Designing a helical minibinder against ribosomal protein L7Ae

A surface that mixes hydrophobic side chains with lysines poses an awkward chemical problem. Each lysine offers both a charged tip and a greasy stem, and a binder has to cover nonpolar surface without cutting those charges off from water or a partner. The target here was such a surface on L7Ae, an RNA-binding ribosomal protein, from Bacillota. All the structures and outcomes that follow were predicted by a model, not observed in experiments.

Target sequence: MDSKEKLLGTLGLCQRAGKLKSGEFAVLEAIRKKTAIMVIVSNDASDNTKKEFSDKCSYYKVPIYFYGTMDELGHAIGKDVRTSLAITDAGFAKTLIKNLLSEKSTEEM

Starting binder: NRENVEELRNAIRLLKILRKESVEDARKARSREDRRQATEAATQRRLLIDGLKEALVEARAELAREEAASGGSSEENN

Predicted structure:
């Protein structure tokens, strides 16, 4: 199983465990309420969307990562396209961050 | 690699700041519910910080082994 499949599979597990919020409104609320302990935004989100989440995560001190496409993120959690995800559990967040660091070359050409 | 170490350090730095803010929010909370929510937020951040510190130790050890191995050239794609 390649690293991308592992990361996306972990997102699916996180969703099924009820430890993931998805969709711009829900993720922004999770950031504001301090229940989000990390955020993932798709690489193909608009520049305005990326800036909004970057600014909010900076203000609320939430680690933010850019990964995958909105199709990949939505499919991983069994939904339509999703530009953003918030993780609310420390165990899943640790696993995802470790996988993301292994996969940070996904922005490669 | 060095980028992984730096990214782990940055994530820990941000989480420490937010955890300190959550601890202060709990101290200043005007209601029991606000205090409990702030305390729980601090707990989740502490658990993640602890896990990332372990990952950071592992990443630093891996970097040190890579640098100790003869070859010297870095894997710029990592």
């Amino acid at each position: 199983m390649d690293s991308k499949e592992k990361l996306l599979g972990t997102l699916g597990l996180c969703q099924r465990a009820g430890k993931l919020k998805s969709g711009e409104f829900a993720v922004l609320e999770a950031i504001r309420k301090k229940t989000a302990i990390m955020v993932i935004v798709s690489n193909d989100a608009s520049d305005n969307t990326k800036k909004e989440f970057s600014d909010k995560c900076s203000y609320y001190k939430v680690p933010i990562y850019f990964y995958g496409t909105m199709d990949e993120l939505g499919h991983a959690i069994g939904k339509d396209v999703r530009t953003s995800l918030a993780i609310t559990d420390a165990g899943f967040a640790k696993t995802l961050i470790k996988n993301l660091l292994s996969e940070k070359s996904t922005e490669e050409m | 690699n060095r980028e992984n170490v730096e990214e782990l350090r940055n994530a820990i730095r941000l989480l420490k700041i937010l955890r300190k803010e959550s601890v202060e929010d709990a101290r200043k909370a005007r209601s029991r519910e606000d205090r409990r929510q702030a305390t729980e937020a601090a707990t989740q951040r502490r658990l993640l910080i602890d896990g990332l510190k372990e990952a950071l130790v592992e990443a630093r050890a891996e970097l040190a082994r890579e640098e100790a191995a003869s070859g010297g050239s870095s894997e710029e794609n990592n």

The 78-residue binder presented two helices to the target. In each round, mutations were made on the template, meaning the best design up to that point.

Round 1 tested I17Q+L18D+D25Q on the first helix. Binder I17 and L18 had rested against target K61, L18 also met target K34, and D25 formed a salt bridge with K34. Probably, these mutations left the binder holding the target far less tightly. The variant could not be placed reliably, though trading away nonpolar cover for the lysine stems, along with a charge pair, was a plausible cause.

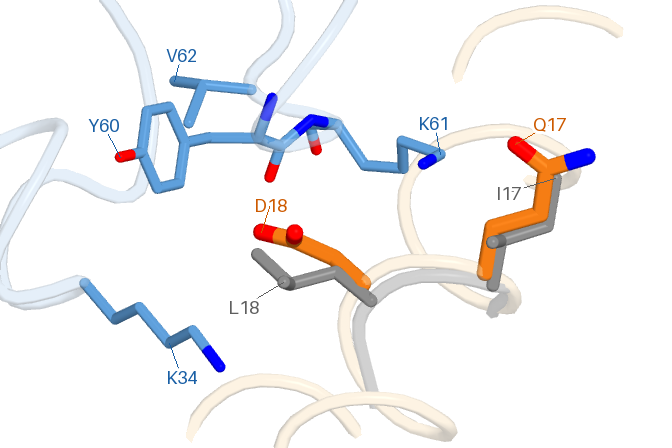
L18D and I17Q are laid onto the template's pose near target K34 and K61, with old side chains gray, new ones orange and target residues blue. Only one of the repeated predictions is pictured each time, with dashes for its possible hydrogen bonds; the description keeps to bonds found in a majority of the models.

Round 2 made A55L on the second helix, where the alanine touched target K98. With this mutation, binding was likely to be far better, and the variant became the template. L55 lay against both K94 and K98 of the target, although binder L48 lost its contact with target I97. The longer side chain presumably covered lysine stems that a methyl group could only partly reach.

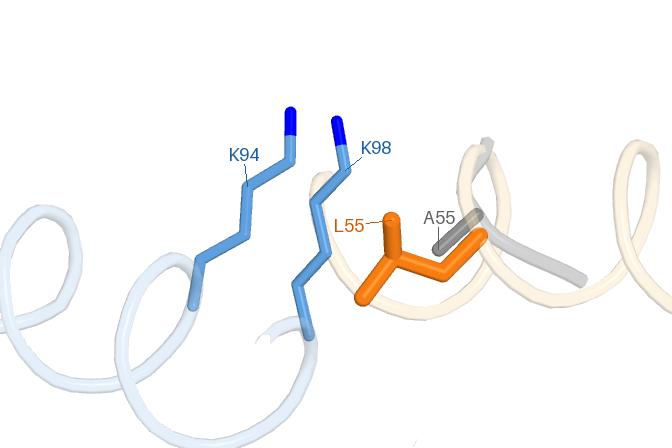
A55L is shown with target K94 and K98.

Round 3 combined N1G+E7M. Binder N1 had grazed target S105 and E108, while E7 lay against target L101 and K104 and paired with the lysine's charge. The combination was predicted to improve binding and was carried forward. G1 made no lasting contact, M7 settled against target Y65, L100 and L101, and binder L14 gained target P63. Methionine seemed suited to that nonpolar patch, but neither mutation was tested alone.

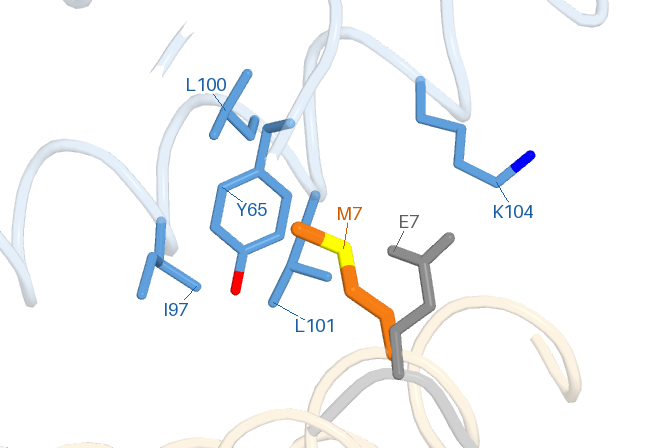
E7M is shown with target Y65, L100, L101 and K104.

Round 4 tried L14W+L48I+G51D. Binder L14 had contacted target K61 and P63, L48 sat among target I37, A90, A93 and K94, and G51 brushed K94. The variant probably bound far less tightly. No dependable pose emerged, so the blame could not be divided among a bulkier ring, a β-branched side chain and a new charge.

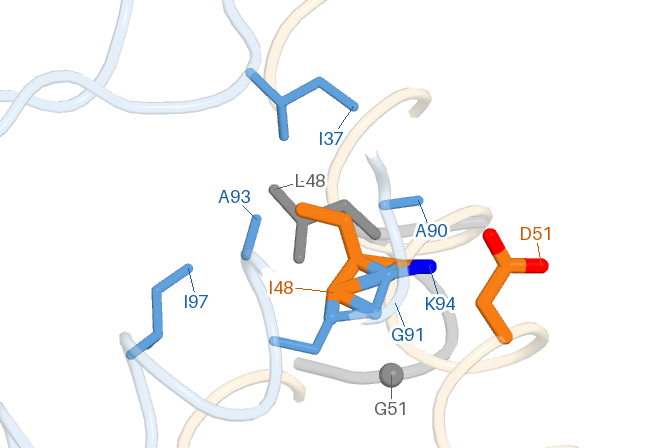
L48I and G51D are shown with target I37, A90, A93 and K94.

Round 5 made L55N, replacing the leucine that spanned target K94 and K98. Binding was expected to be much poorer. The model settled on no clear arrangement, but asparagine is close to leucine in size, which suggested that this position needed nonpolar character, and perhaps leucine's stronger preference for a helix.

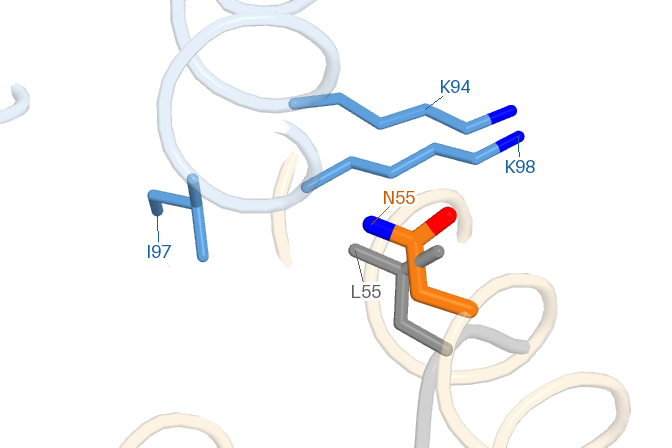
L55N is shown with target K94, I97 and K98.

Round 6 paired I17D+L48F, changing a residue that leaned on target K61 and the leucine between target I37 and A93. The pair greatly weakened predicted binding. Yet D17 still met K61, F48 added target M38 and I97, and binder E21 gained salt bridges to target K34 and K61. The contacts did not explain the loss; a crowded ring or a partly buried carboxylate might have.

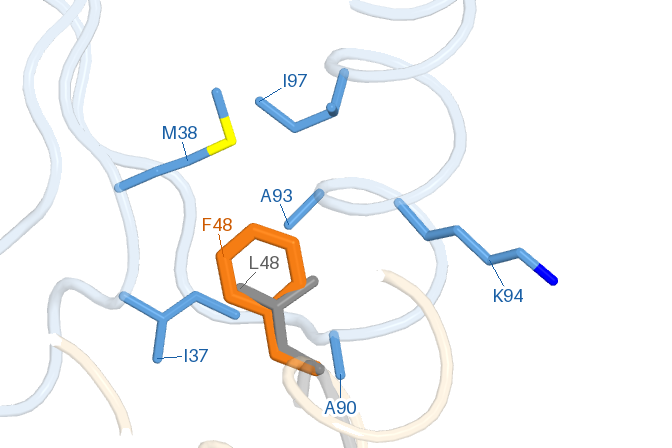
L48F is shown with target I37, M38, A93 and I97.

Round 7 introduced R45Q+L48P. Binder R45 had hydrogen-bonded to the target backbone at K34 and A36 and, like L48, lay against target I37. In all likelihood, the mutations left binding far looser. There was no trustworthy pose to inspect. Proline was the natural suspect, since it lacks the amide hydrogen that the middle of a helix needs.

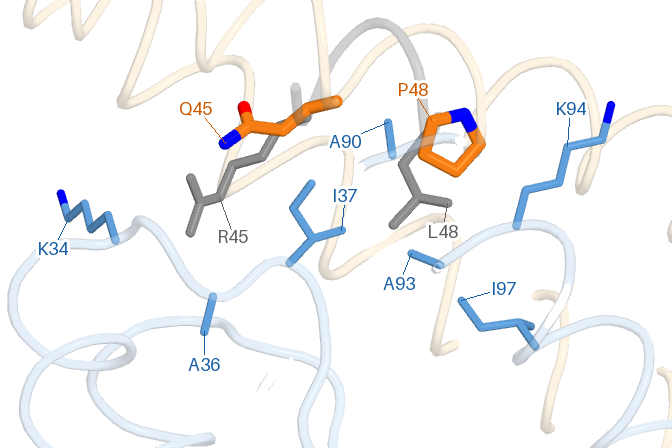
L48P and R45Q are shown with target K34, A36, I37 and A90.

Round 8 made S22P, at a serine that only skimmed target K34. Binding was likely to be poorer. P22 held no steady contact, binder M7 lost target L100, and binder R45 lost its hydrogen bond to target A36. Such distant effects suggested that proline had distorted the first helix and shifted the binder's seating.

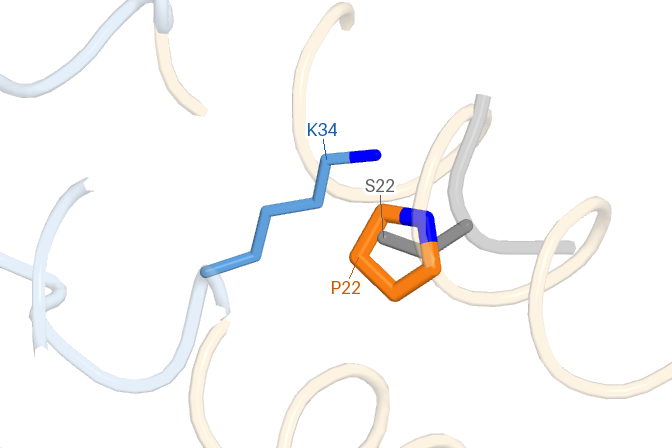
S22P is shown with target K34.

Round 9 tested L14I, at the leucine lying on target K61 and P63. This mutation weakened modelled binding. I14 kept both neighbours and added target V62, so the contacts gave no explanation. Branching close to the backbone may have suited the helix or the local packing less well.

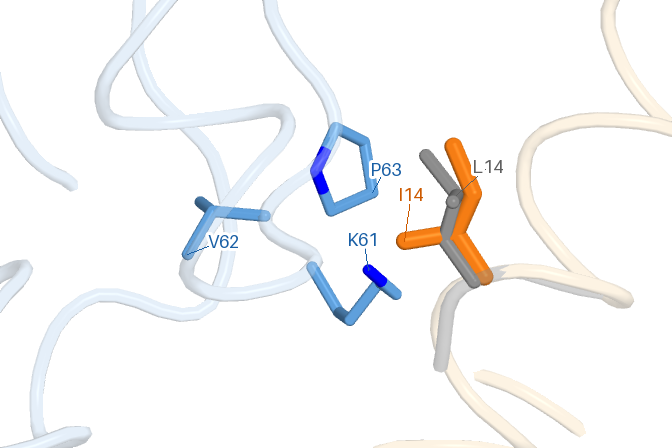
L14I is shown with target K61, V62 and P63.

Round 10 combined S22Q+Q44M+G51Y. Binder S22 and G51 had lightly touched target K34 and K94 respectively, while Q44 lay on target I37 and hydrogen-bonded to the backbone of target A90. Probably, the variant bound far less tightly. M44 touched target I37, D89 and A90 without that hydrogen bond, and Q22 remained marginal. Y51 pressed on K94, while binder E54 lost its salt bridge to that lysine and L55 lost both its lysine partners. The tyrosine may have pushed this end of the helix away.

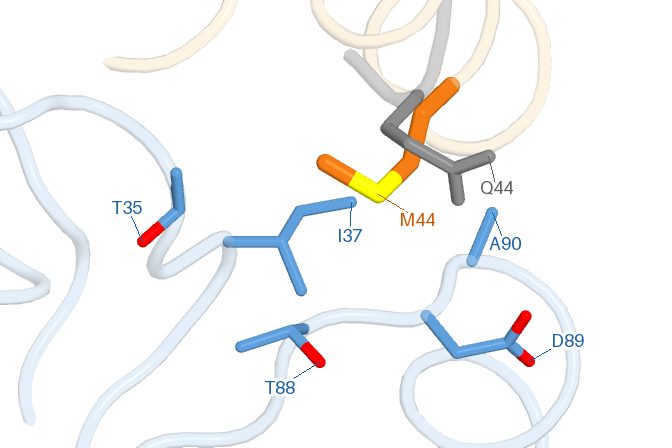
Q44M is shown with target I37, D89 and A90.

Round 11 tried R9L+L14W+L18G. Binder R9 had no regular target partner, L14 lay on target K61 and P63, and L18 on target K34. With these mutations, binding was likely to be better, and all three entered the template. W14 spread across target C57, S58, K61 and V62, G18 just reached K61, L9 stayed off the interface, and binder R45 gained packing against K34. The broad indole was a tempting explanation, perhaps helped by room freed at position 18, but it was never isolated and had also been in the unsuccessful combination of round 4.

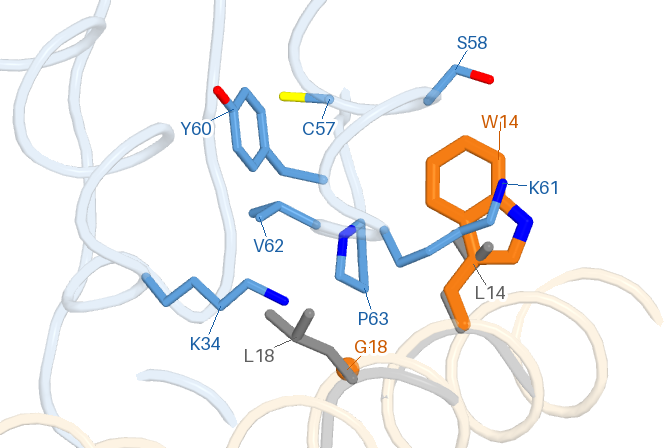
L14W and L18G are shown with target K34, C57, S58, K61 and V62.

Round 12 made L48E+G51P, at the leucine nestled among target I37, A90, A93 and K94 and the glycine beside K94. The pair sharply weakened computed binding. No reliable complex was obtained. A carboxylate facing a nonpolar patch and a proline within the helix could each have been responsible.

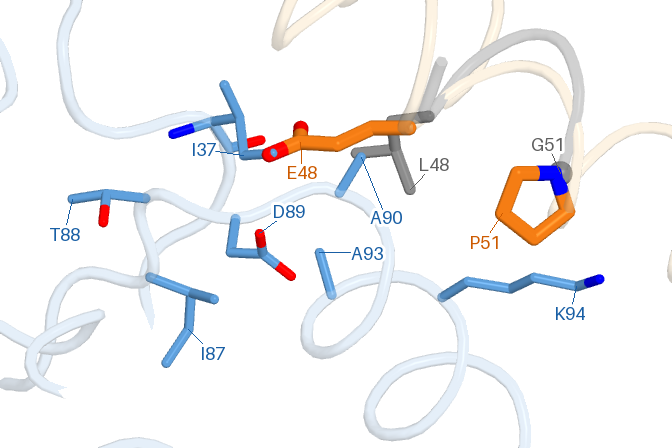
L48E and G51P are laid onto the template's pose near target I37, A90, A93 and K94.

Round 13 tested L15K+Q37I+R45K. Binder L15 had covered target P63, Q37 grazed target K33, and R45 held the target backbone at K34 and A36. The variant probably bound much less tightly. K15 stayed on P63 and hydrogen-bonded to the backbone of target I37, the new isoleucine brushed target T35, and K45 kept only its packing on target I37. Binder W14 also lost target C57. Burying a charge at position 15 may have cost more than the new hydrogen bond repaid.

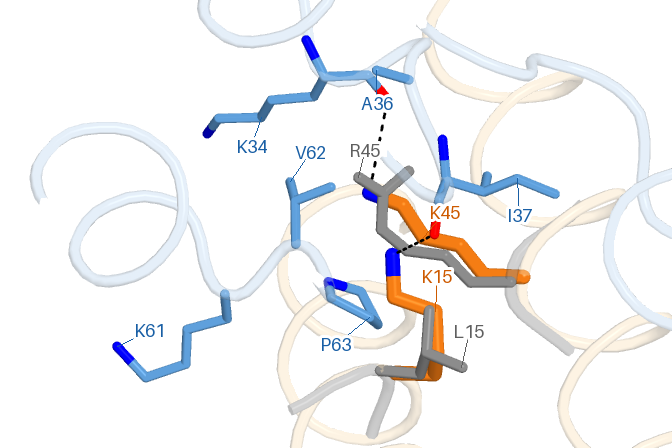
L15K and R45K are shown with target K34, A36, I37 and P63.

Round 14 made R45L alone, replacing the arginine that bonded to the target backbone and lay along target K34 and I37. Binding was expected to be comparable, and the template stayed. L45 retained only I37, and binder A41 lost target K34. The arginine's hydrogen bonds apparently brought little net gain, perhaps because water could satisfy the same groups.

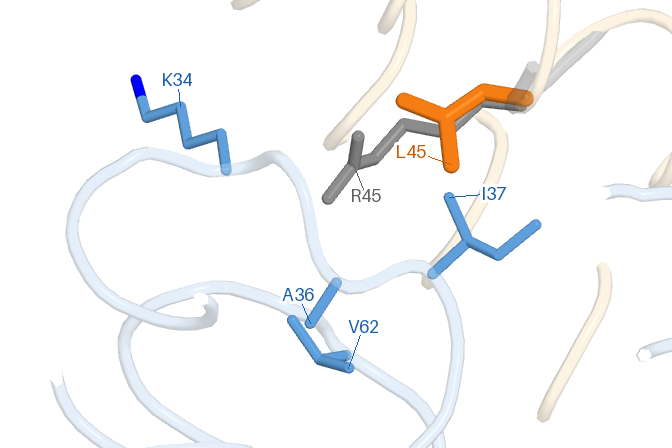
R45L is shown with target K34, A36 and I37.

Round 15 tried L52V, shortening a side chain that rested on target I97. The mutation had essentially no effect on predicted binding and was not kept. V52 scarcely reached I97, but binder L55 now contacted it, which may have compensated.

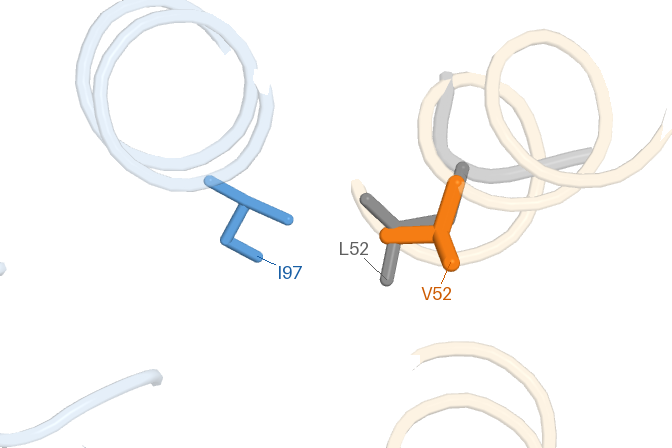
L52V is shown with target I97.

Round 16 paired M7E+Q44E. Binder M7 had been lying on target Y65 and L101, and Q44 on target I37 with its hydrogen bond to target A90. Probably, the variant bound about as tightly, so the template was unchanged. Both glutamates preserved those contacts, although E44 sat near the like charge of target D89. Unless opposing effects cancelled, methionine was not essential at position 7, a reason for caution in crediting it for round 3.

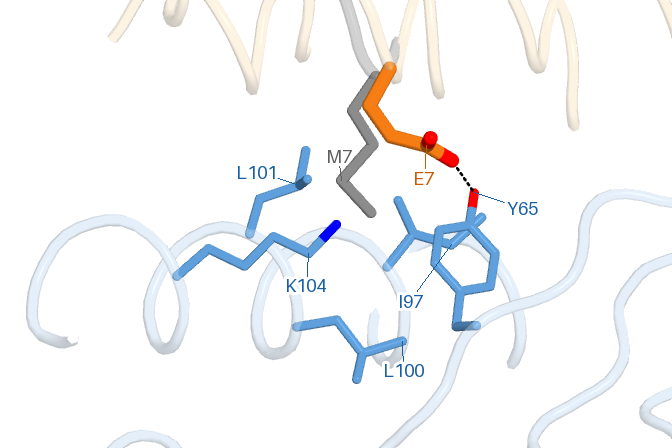
M7E is shown with target Y65, L101 and K104.

Round 17 made E21Y, at a glutamate that by then only grazed target K34. Binding was likely to be comparable, and the mutation was not adopted. Y21 lay against K34 while binder A41 lost that lysine, so one contact may simply have replaced another.

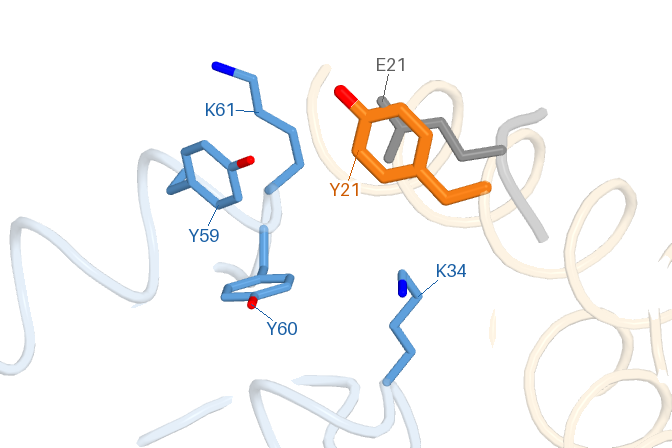
E21Y is shown with target K34, Y59, Y60 and K61.

Round 18 tested R45K by itself, again at the arginine engaging target K34, A36 and I37. It made no appreciable difference to modelled binding, and the template stood. K45 kept I37 and the hydrogen bond to K34 but not the one to A36, and binder A41 lost K34. This tolerance pointed to the other mutations of round 13, most plausibly L15K, as the source of that loss.

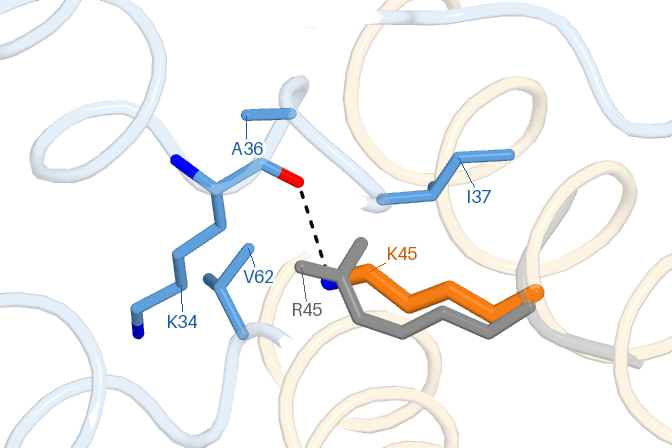
R45K is shown with target K34, A36 and I37.

The best design overall was the template from round 11, carrying N1G+E7M+R9L+L14W+L18G+A55L. It was predicted to bind far better than the starting design, with a confidently modelled interface.

Final binder: GRENVEMLLNAIRWLKIGRKESVEDARKARSREDRRQATEAATQRRLLIDGLKELLVEARAELAREEAASGGSSEENN

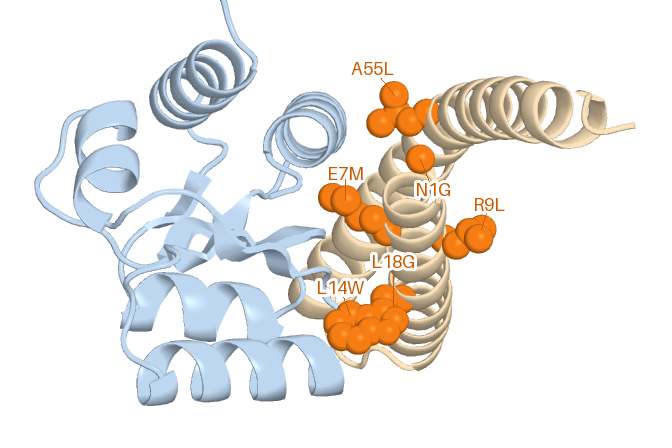
The whole final complex is shown with the target pale blue, the binder pale orange and the side chains that differ from the start as orange spheres.

Taken together, the predictions favored nonpolar side chains laid over this target's lysine stems and hydrophobic patches. The clearest case was binder position 55, where leucine across target K94 and K98 far outperformed alanine or asparagine. On the same helix, the favored arrangement kept L48 against target I37, A90 and A93, glycine at 51, and E54 paired with target K94. Every variant altering 48 or 51 fared much worse, though always with other mutations present. On the first helix, the predictions favored W14 over target C57, S58, K61 and V62, in company with L9 and G18. Binder A11 and L15 covered target P63, I17 covered target K61, and N4, M7 and L8 met target L101.

There was more latitude at binder position 45, which accepted arginine, lysine or leucine against target I37, and the predictions also tolerated valine at 52, tyrosine at 21, and glutamates at 7 and 44 together. They argued against proline in either helix, isoleucine at 14 and, on the less direct evidence of combined mutations, charged side chains at 15, 17 or 48.